The starting design is an 84-residue minibinder that rests a sheet of β-strands against helices and loops of its target, a bacterial molybdenum cofactor carrier.

Target: MIEILISGGQAGADRAALDVAIRHGFPHWGWCPAGRKAEDGPIGGQYHLTETPSAKYFQRTEWNVRDADGTVVFTFGDRATGGSLRTIAFARKHGKPCLHISREHCYQPALDLQQFVELHNIKRLNVAGSRESKNPGIHLWVMGVIEDAFFWSENHPYTLGGPGEG

Starting binder: NENLNDVEFEKAAEYKSKKNEILVLVLKDGYASLHVNDEEYAVKITDESIKVDGKIYKSIEDAAKEYGDGVEIALKMAEAMIAQ

The binder's Phe9, Leu23, Leu25 and His35 cover a patch formed by the target's Phe58, Gly82, Leu85, Arg86 and Ala89. Around it, binder Glu14 forms a salt bridge with target Lys93, and binder Asp38 hydrogen-bonds to the backbone of target Tyr57 and Phe58.

All structures and binding outcomes here are computer predictions, not measurements. Each candidate mutates the working design, the best binder so far, and is compared with it.

## Candidate 1

With Glu21→Asp, predicted binding is improved. Both side chains pack against target Lys56 and Phe58, but aspartate also forms a salt bridge with Lys56, probably because its shorter reach places the charge better. The binder shifts and its Val7 leaves target Ile88. This becomes the working design.

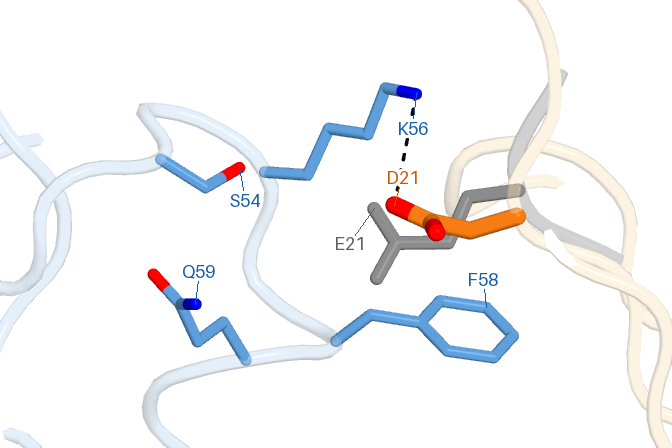
Glu21→Asp near target Lys56 and Phe58, with the old side chain gray, the new one orange and target residues blue. Only one of the repeated predictions is pictured each time, with dashes for its possible hydrogen bonds; the text counts only contacts that most of the models share.

## Candidate 2

Asn1→Ala + Phe9→Val + Glu14→Gln sharply reduces predicted binding, and no reliable pose emerges. Asn1 has no stable contact to lose. Valine, however, offers less surface than Phe9 lays against target Ala89 and Arg92, and neutral glutamine cannot keep the salt bridge to target Lys93. Either could matter.

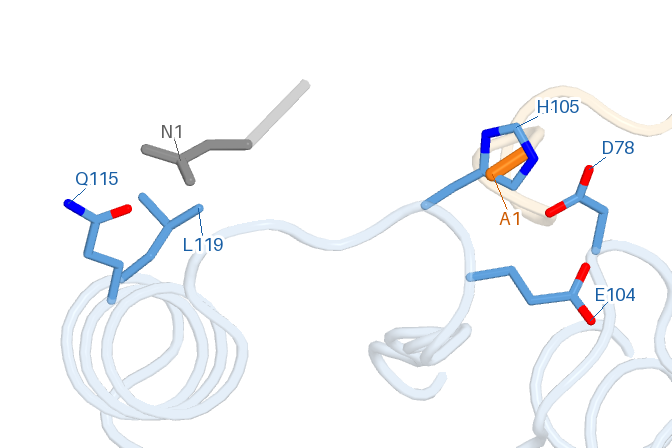
Asn1→Ala overlaid on the earlier pose, with target Asp78, Glu104 and His105.

## Candidate 3

Leu4→Met + Glu14→Leu + Glu40→Ile is far less likely to bind, by the model, which cannot place it with confidence. Hydrocarbon replaces the carboxylates that pair with target Lys93 and hydrogen-bond to the backbone of target Gly82, plausibly leaving those polar groups without partners.

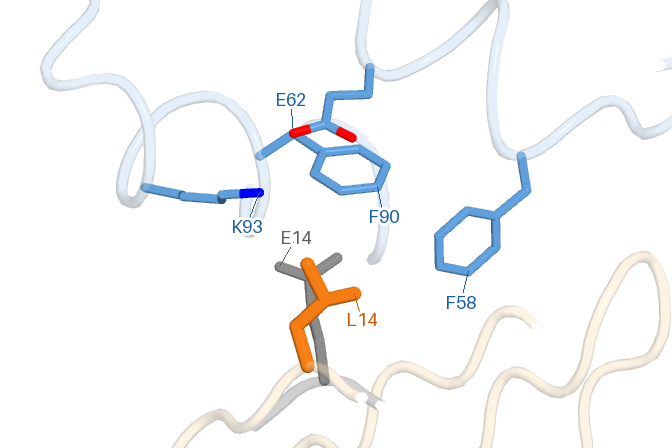
Glu14→Leu with target Glu62, Phe90 and Lys93.

## Candidate 4

Predicted affinity decreases with Leu4→Tyr + Glu14→Phe + Leu25→Phe. Phe14 packs on target Ala89, Phe90 and Lys93 but gives up the salt bridge, while Phe25 meets the same partners as leucine. As the binder shifts, its Phe9 loses a backbone hydrogen bond to target Arg92 and its Lys16 loses a salt bridge to target Glu62. Added packing apparently fails to compensate.

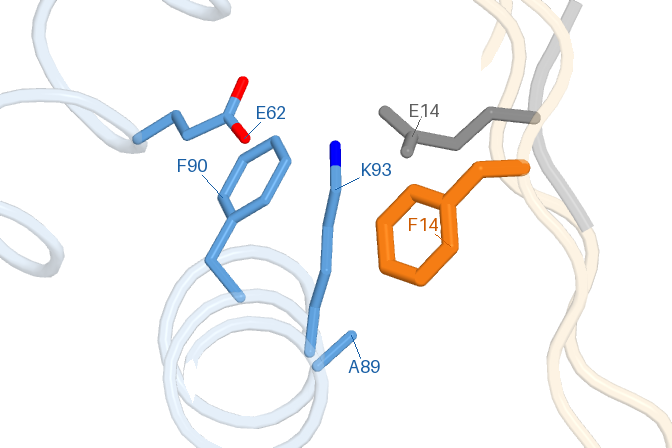
Glu14→Phe with target Ala89, Phe90 and Lys93.

## Candidate 5

The predicted effect of Lys16→Val + Leu25→Val + Ser33→Asn is strongly negative, leaving the pose uncertain. Valine at 16 cannot pair with target Glu62, and at 25 it may be too short to cover target Leu85 and Ala89. Their contributions cannot be separated from that of Asn33.

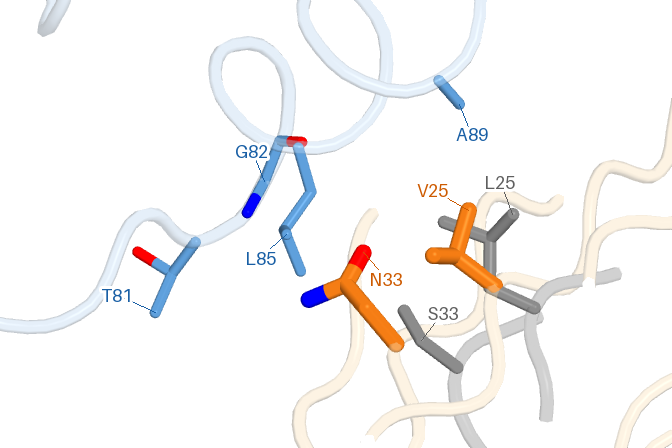
Leu25→Val + Ser33→Asn with target Gly82, Leu85 and Ala89.

## Candidate 6

For Phe9→Tyr + Glu10→Asp + Lys19→Val, predicted affinity decreases steeply. Tyr9 still packs on target Ala89 and Arg92, but its backbone hydrogen bond to Arg92 disappears. The binder moves, Val19 gains a backbone hydrogen bond to target Lys56, and binder Lys16 parts from target Glu62. These exchanges only partly explain so large a drop.

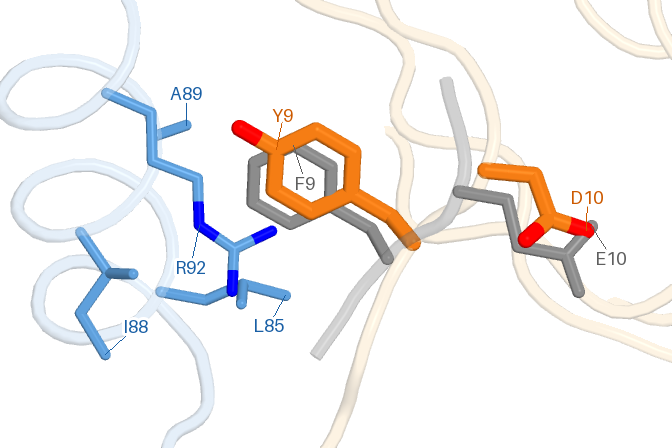
Phe9→Tyr + Glu10→Asp with target Leu85, Ala89 and Arg92.

## Candidate 7

Val7→Tyr + Asp21→Gly + Leu25→Ile greatly reduces predicted binding and yields no dependable pose. Glycine removes the side chain that engages target Lys56 and Phe58. Isoleucine matches leucine in size but branches nearer the backbone, so it may fit target Leu85 and Ala89 differently.

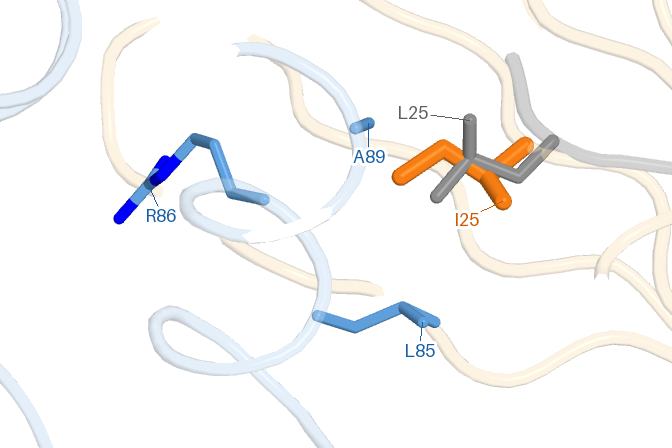
Leu25→Ile with target Leu85, Arg86 and Ala89.

## Candidate 8

By the model, Asn1→Ser + Asn5→Ile + Ser33→Asn is less likely to bind. Ile5 grazes target His100 and His105, and Asn33 packs on target Leu85, which serine only brushes. Meanwhile binder His35 loses its hydrogen bond to target Arg86, and binder Lys16 its salt bridge, perhaps outweighing those gains.

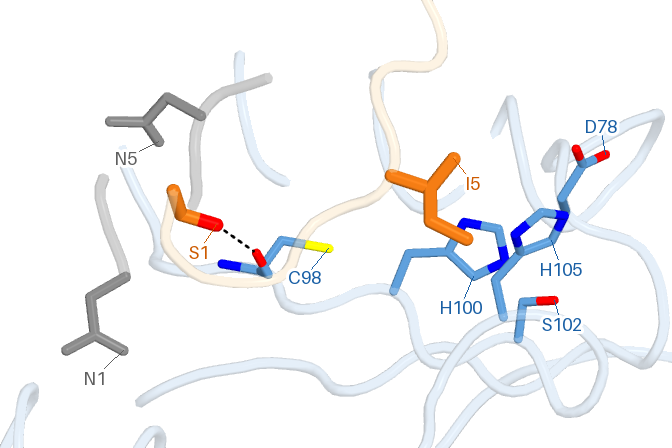
Asn1→Ser + Asn5→Ile near target His100 and His105, with the old binder overlaid on the new pose.

## Candidate 9

Asn5→Ser + Leu23→Arg + Asp38→Ser has a large negative predicted effect, with no trustworthy pose. Leu23 packs on target Phe58 and Arg86, so arginine there would bring like charges together. Serine at 38 probably cannot reproduce aspartate's hydrogen bonds to the backbone of target Tyr57 and Phe58.

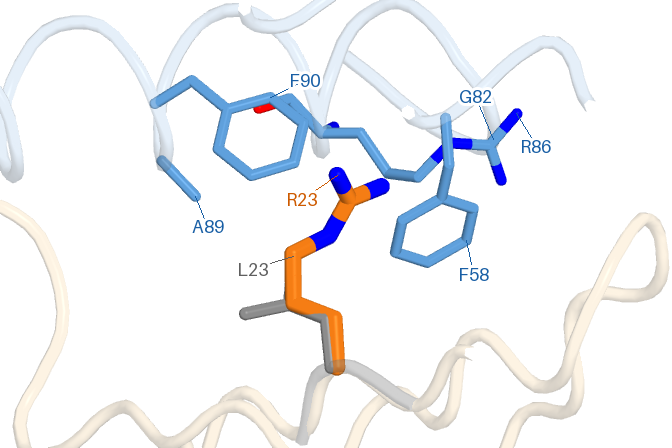
Leu23→Arg overlaid on the earlier pose, with target Phe58 and Arg86.

## Candidate 10

Predicted binding is reduced by Leu25→Phe + Glu48→Asp + Ala83→Ser. Of these positions, only 25 steadily touches the target, still at Leu85 and Ala89. As in candidate 4, binder Phe9 loses its backbone hydrogen bond to target Arg92, suggesting that a ring at 25 disturbs the nearby fit.

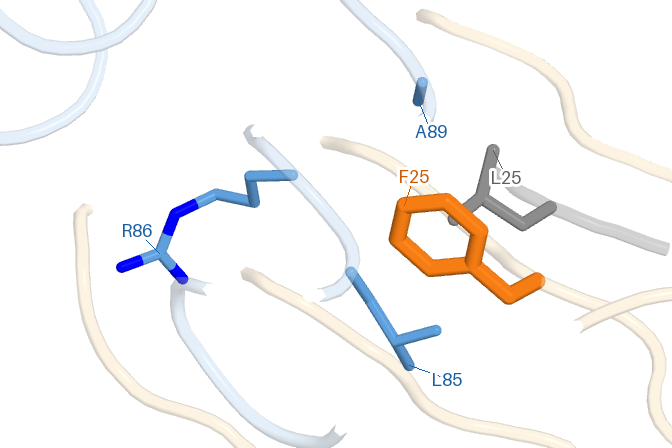
Leu25→Phe with target Leu85, Arg86 and Ala89.

## Candidate 11

Leu4→Ala + Glu8→Leu + Asp21→Ser leaves predicted binding essentially unchanged. Ala4 packs on target Ile88, Cys98 and His100 and forms a backbone hydrogen bond with Cys98, while Leu8 settles against target Leu85 and Ile88. Ser21 trades the Lys56 salt bridge for a hydrogen bond. Gains and losses may cancel, and the mutations are not kept.

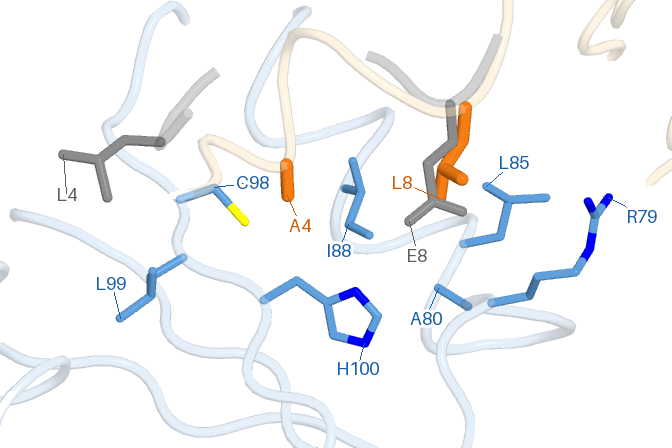
Leu4→Ala + Glu8→Leu with target Leu85, Ile88, Cys98 and His100.

## Candidate 12

With Glu8→Ala + Phe9→Leu + Asn37→Leu, predicted affinity falls markedly and the binder finds no convincing placement. Glu8 makes only glancing contacts, so the likelier causes are losing the ring against target Ala89 and Arg92, and losing Asn37's hydrogen bond to target Lys56.

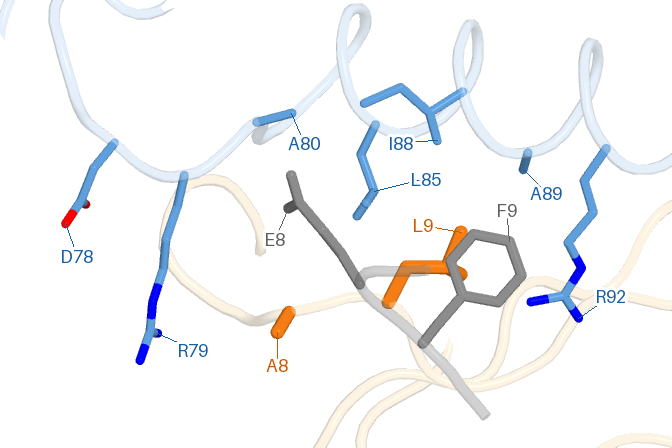
Glu8→Ala + Phe9→Leu with target Leu85, Ala89 and Arg92.

## Candidate 13

Lys19→Glu + Ser33→Glu + Glu40→Asp greatly improves predicted binding. In a shifted pose, Glu33 packs on target Thr81 and Leu85 and hydrogen-bonds to the backbone of target Gly82. Asp40 still touches Gly82 but gives up that bond, so the role effectively changes hands. Glu19 only skims target Lys56, though its charge may suit it better. Credit cannot be divided, and all three enter the working design.

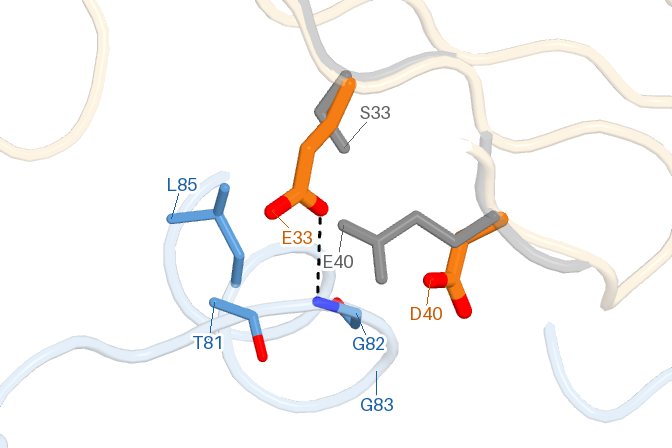
Ser33→Glu + Glu40→Asp with target Thr81, Gly82 and Leu85.

## Candidate 14

Predicted affinity increases with Lys16→Tyr + Glu39→Asp + Ser49→Gly. Position 16 exchanges its salt bridge with target Glu62 for aromatic packing on target Phe58, a plausible benefit since the other two make no lasting contact. Binder Glu19 gains a backbone hydrogen bond to target Lys56. Binder Asp38 gains a salt bridge to target Lys37 while releasing Lys56 and the Phe58 backbone. All three mutations are carried forward.

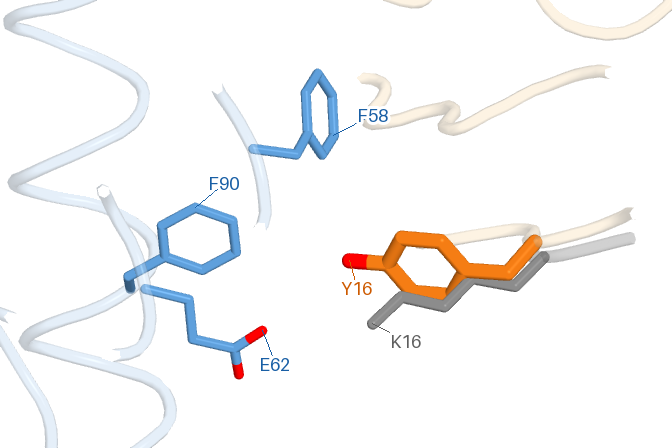
Lys16→Tyr with target Phe58, Glu62 and Phe90.

## Candidate 15

Phe9→Ile + His35→Arg + Asn37→Gln is much less likely to bind, by the model, and its pose is unresolved. Isoleucine removes the ring at 9, arginine puts positive charge where His35 hydrogen-bonds to target Arg86, and glutamine may overreach target Lys56. Any of these could contribute.

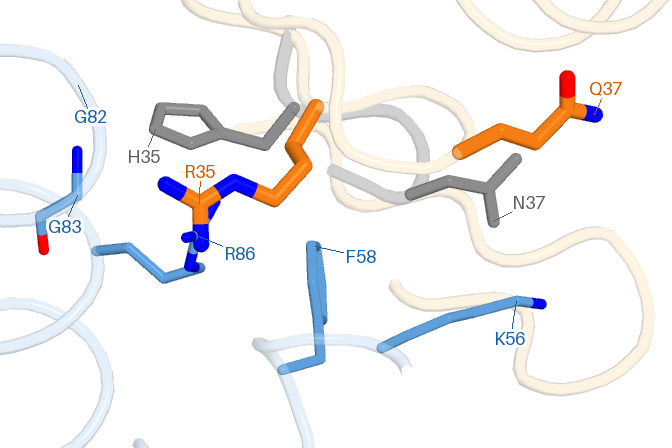
His35→Arg + Asn37→Gln overlaid on the earlier pose, with target Lys56, Phe58 and Arg86.

## Candidate 16

Asp21→Ile alone severely reduces predicted binding, leaving no credible pose. Isoleucine can neither pair with nor hydrogen-bond to the charged tip of target Lys56. Together with the aspartate and serine results, this suggests that a small polar side chain fits here.

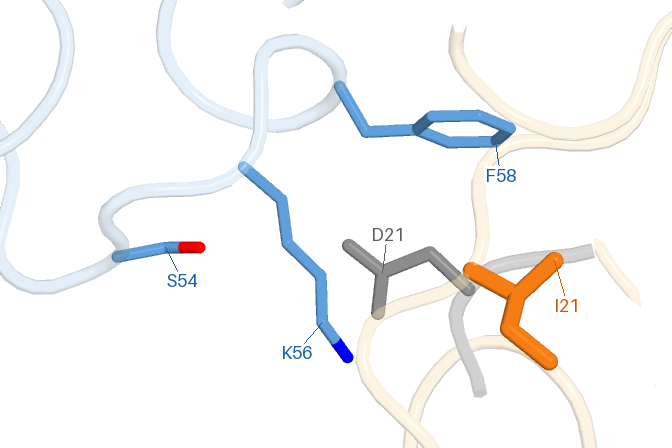
Asp21→Ile overlaid on the earlier pose, with target Ser54, Lys56 and Phe58.

## Candidate 17

The predicted effect of Glu14→Asp is heavily negative. Aspartate keeps the salt bridge to target Lys93 and stays near the like-charged target Glu62, but no longer packs on Lys93. Binder Tyr16 and Asp38 even gain contacts. Glutamate's extra length seems to matter, though the contacts do not explain the size of the loss.

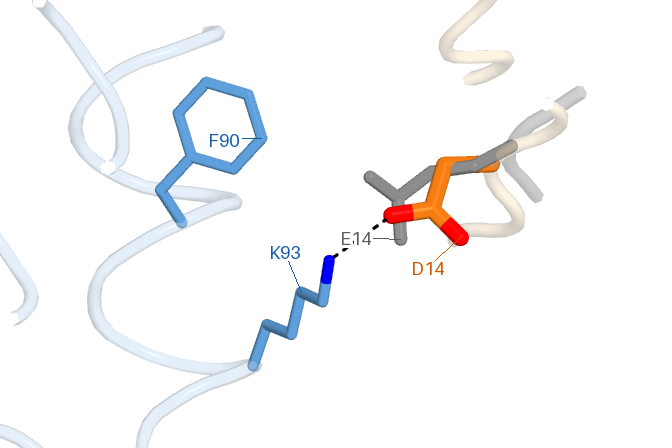
Glu14→Asp with target Phe90 and Lys93.

## What this target wants

The best design is candidate 14, combining Lys16→Tyr + Lys19→Glu + Glu21→Asp + Ser33→Glu + Glu39→Asp + Glu40→Asp + Ser49→Gly. Its interface is confidently modelled, and its predicted binding far exceeds that of the start.

Final binder: NENLNDVEFEKAAEYYSKENDILVLVLKDGYAELHVNDDDYAVKITDEGIKVDGKIYKSIEDAAKEYGDGVEIALKMAEAMIAQ

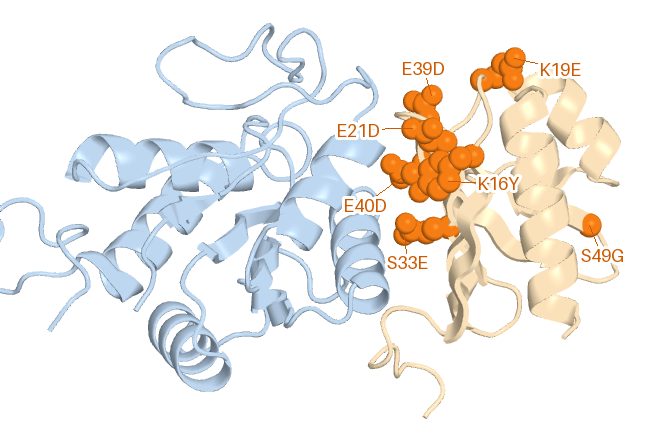
The final complex, with the target pale blue, the binder pale orange and side chains that differ from the start as orange spheres.

The predictions favor a nonpolar center: binder Phe9 and Leu25 against target Leu85 and Ala89, and binder Tyr16, Leu23 and His35 around target Phe58, with His35 also hydrogen-bonding to Arg86.

At the rim, they favor polar side chains of the appropriate length: a long acid at 14 for target Lys93, a short acid at 21 and asparagine at 37 for target Lys56, glutamate at 33 for the target's Gly82 backbone, and aspartate at 38 for target Lys37 and the Tyr57 backbone.

They disfavor replacing Phe9, reshaping Leu25, placing arginine beside target Arg86, shortening Glu14 or making position 21 hydrophobic. Only the last two rest on single mutations; the others are inferred from combinations.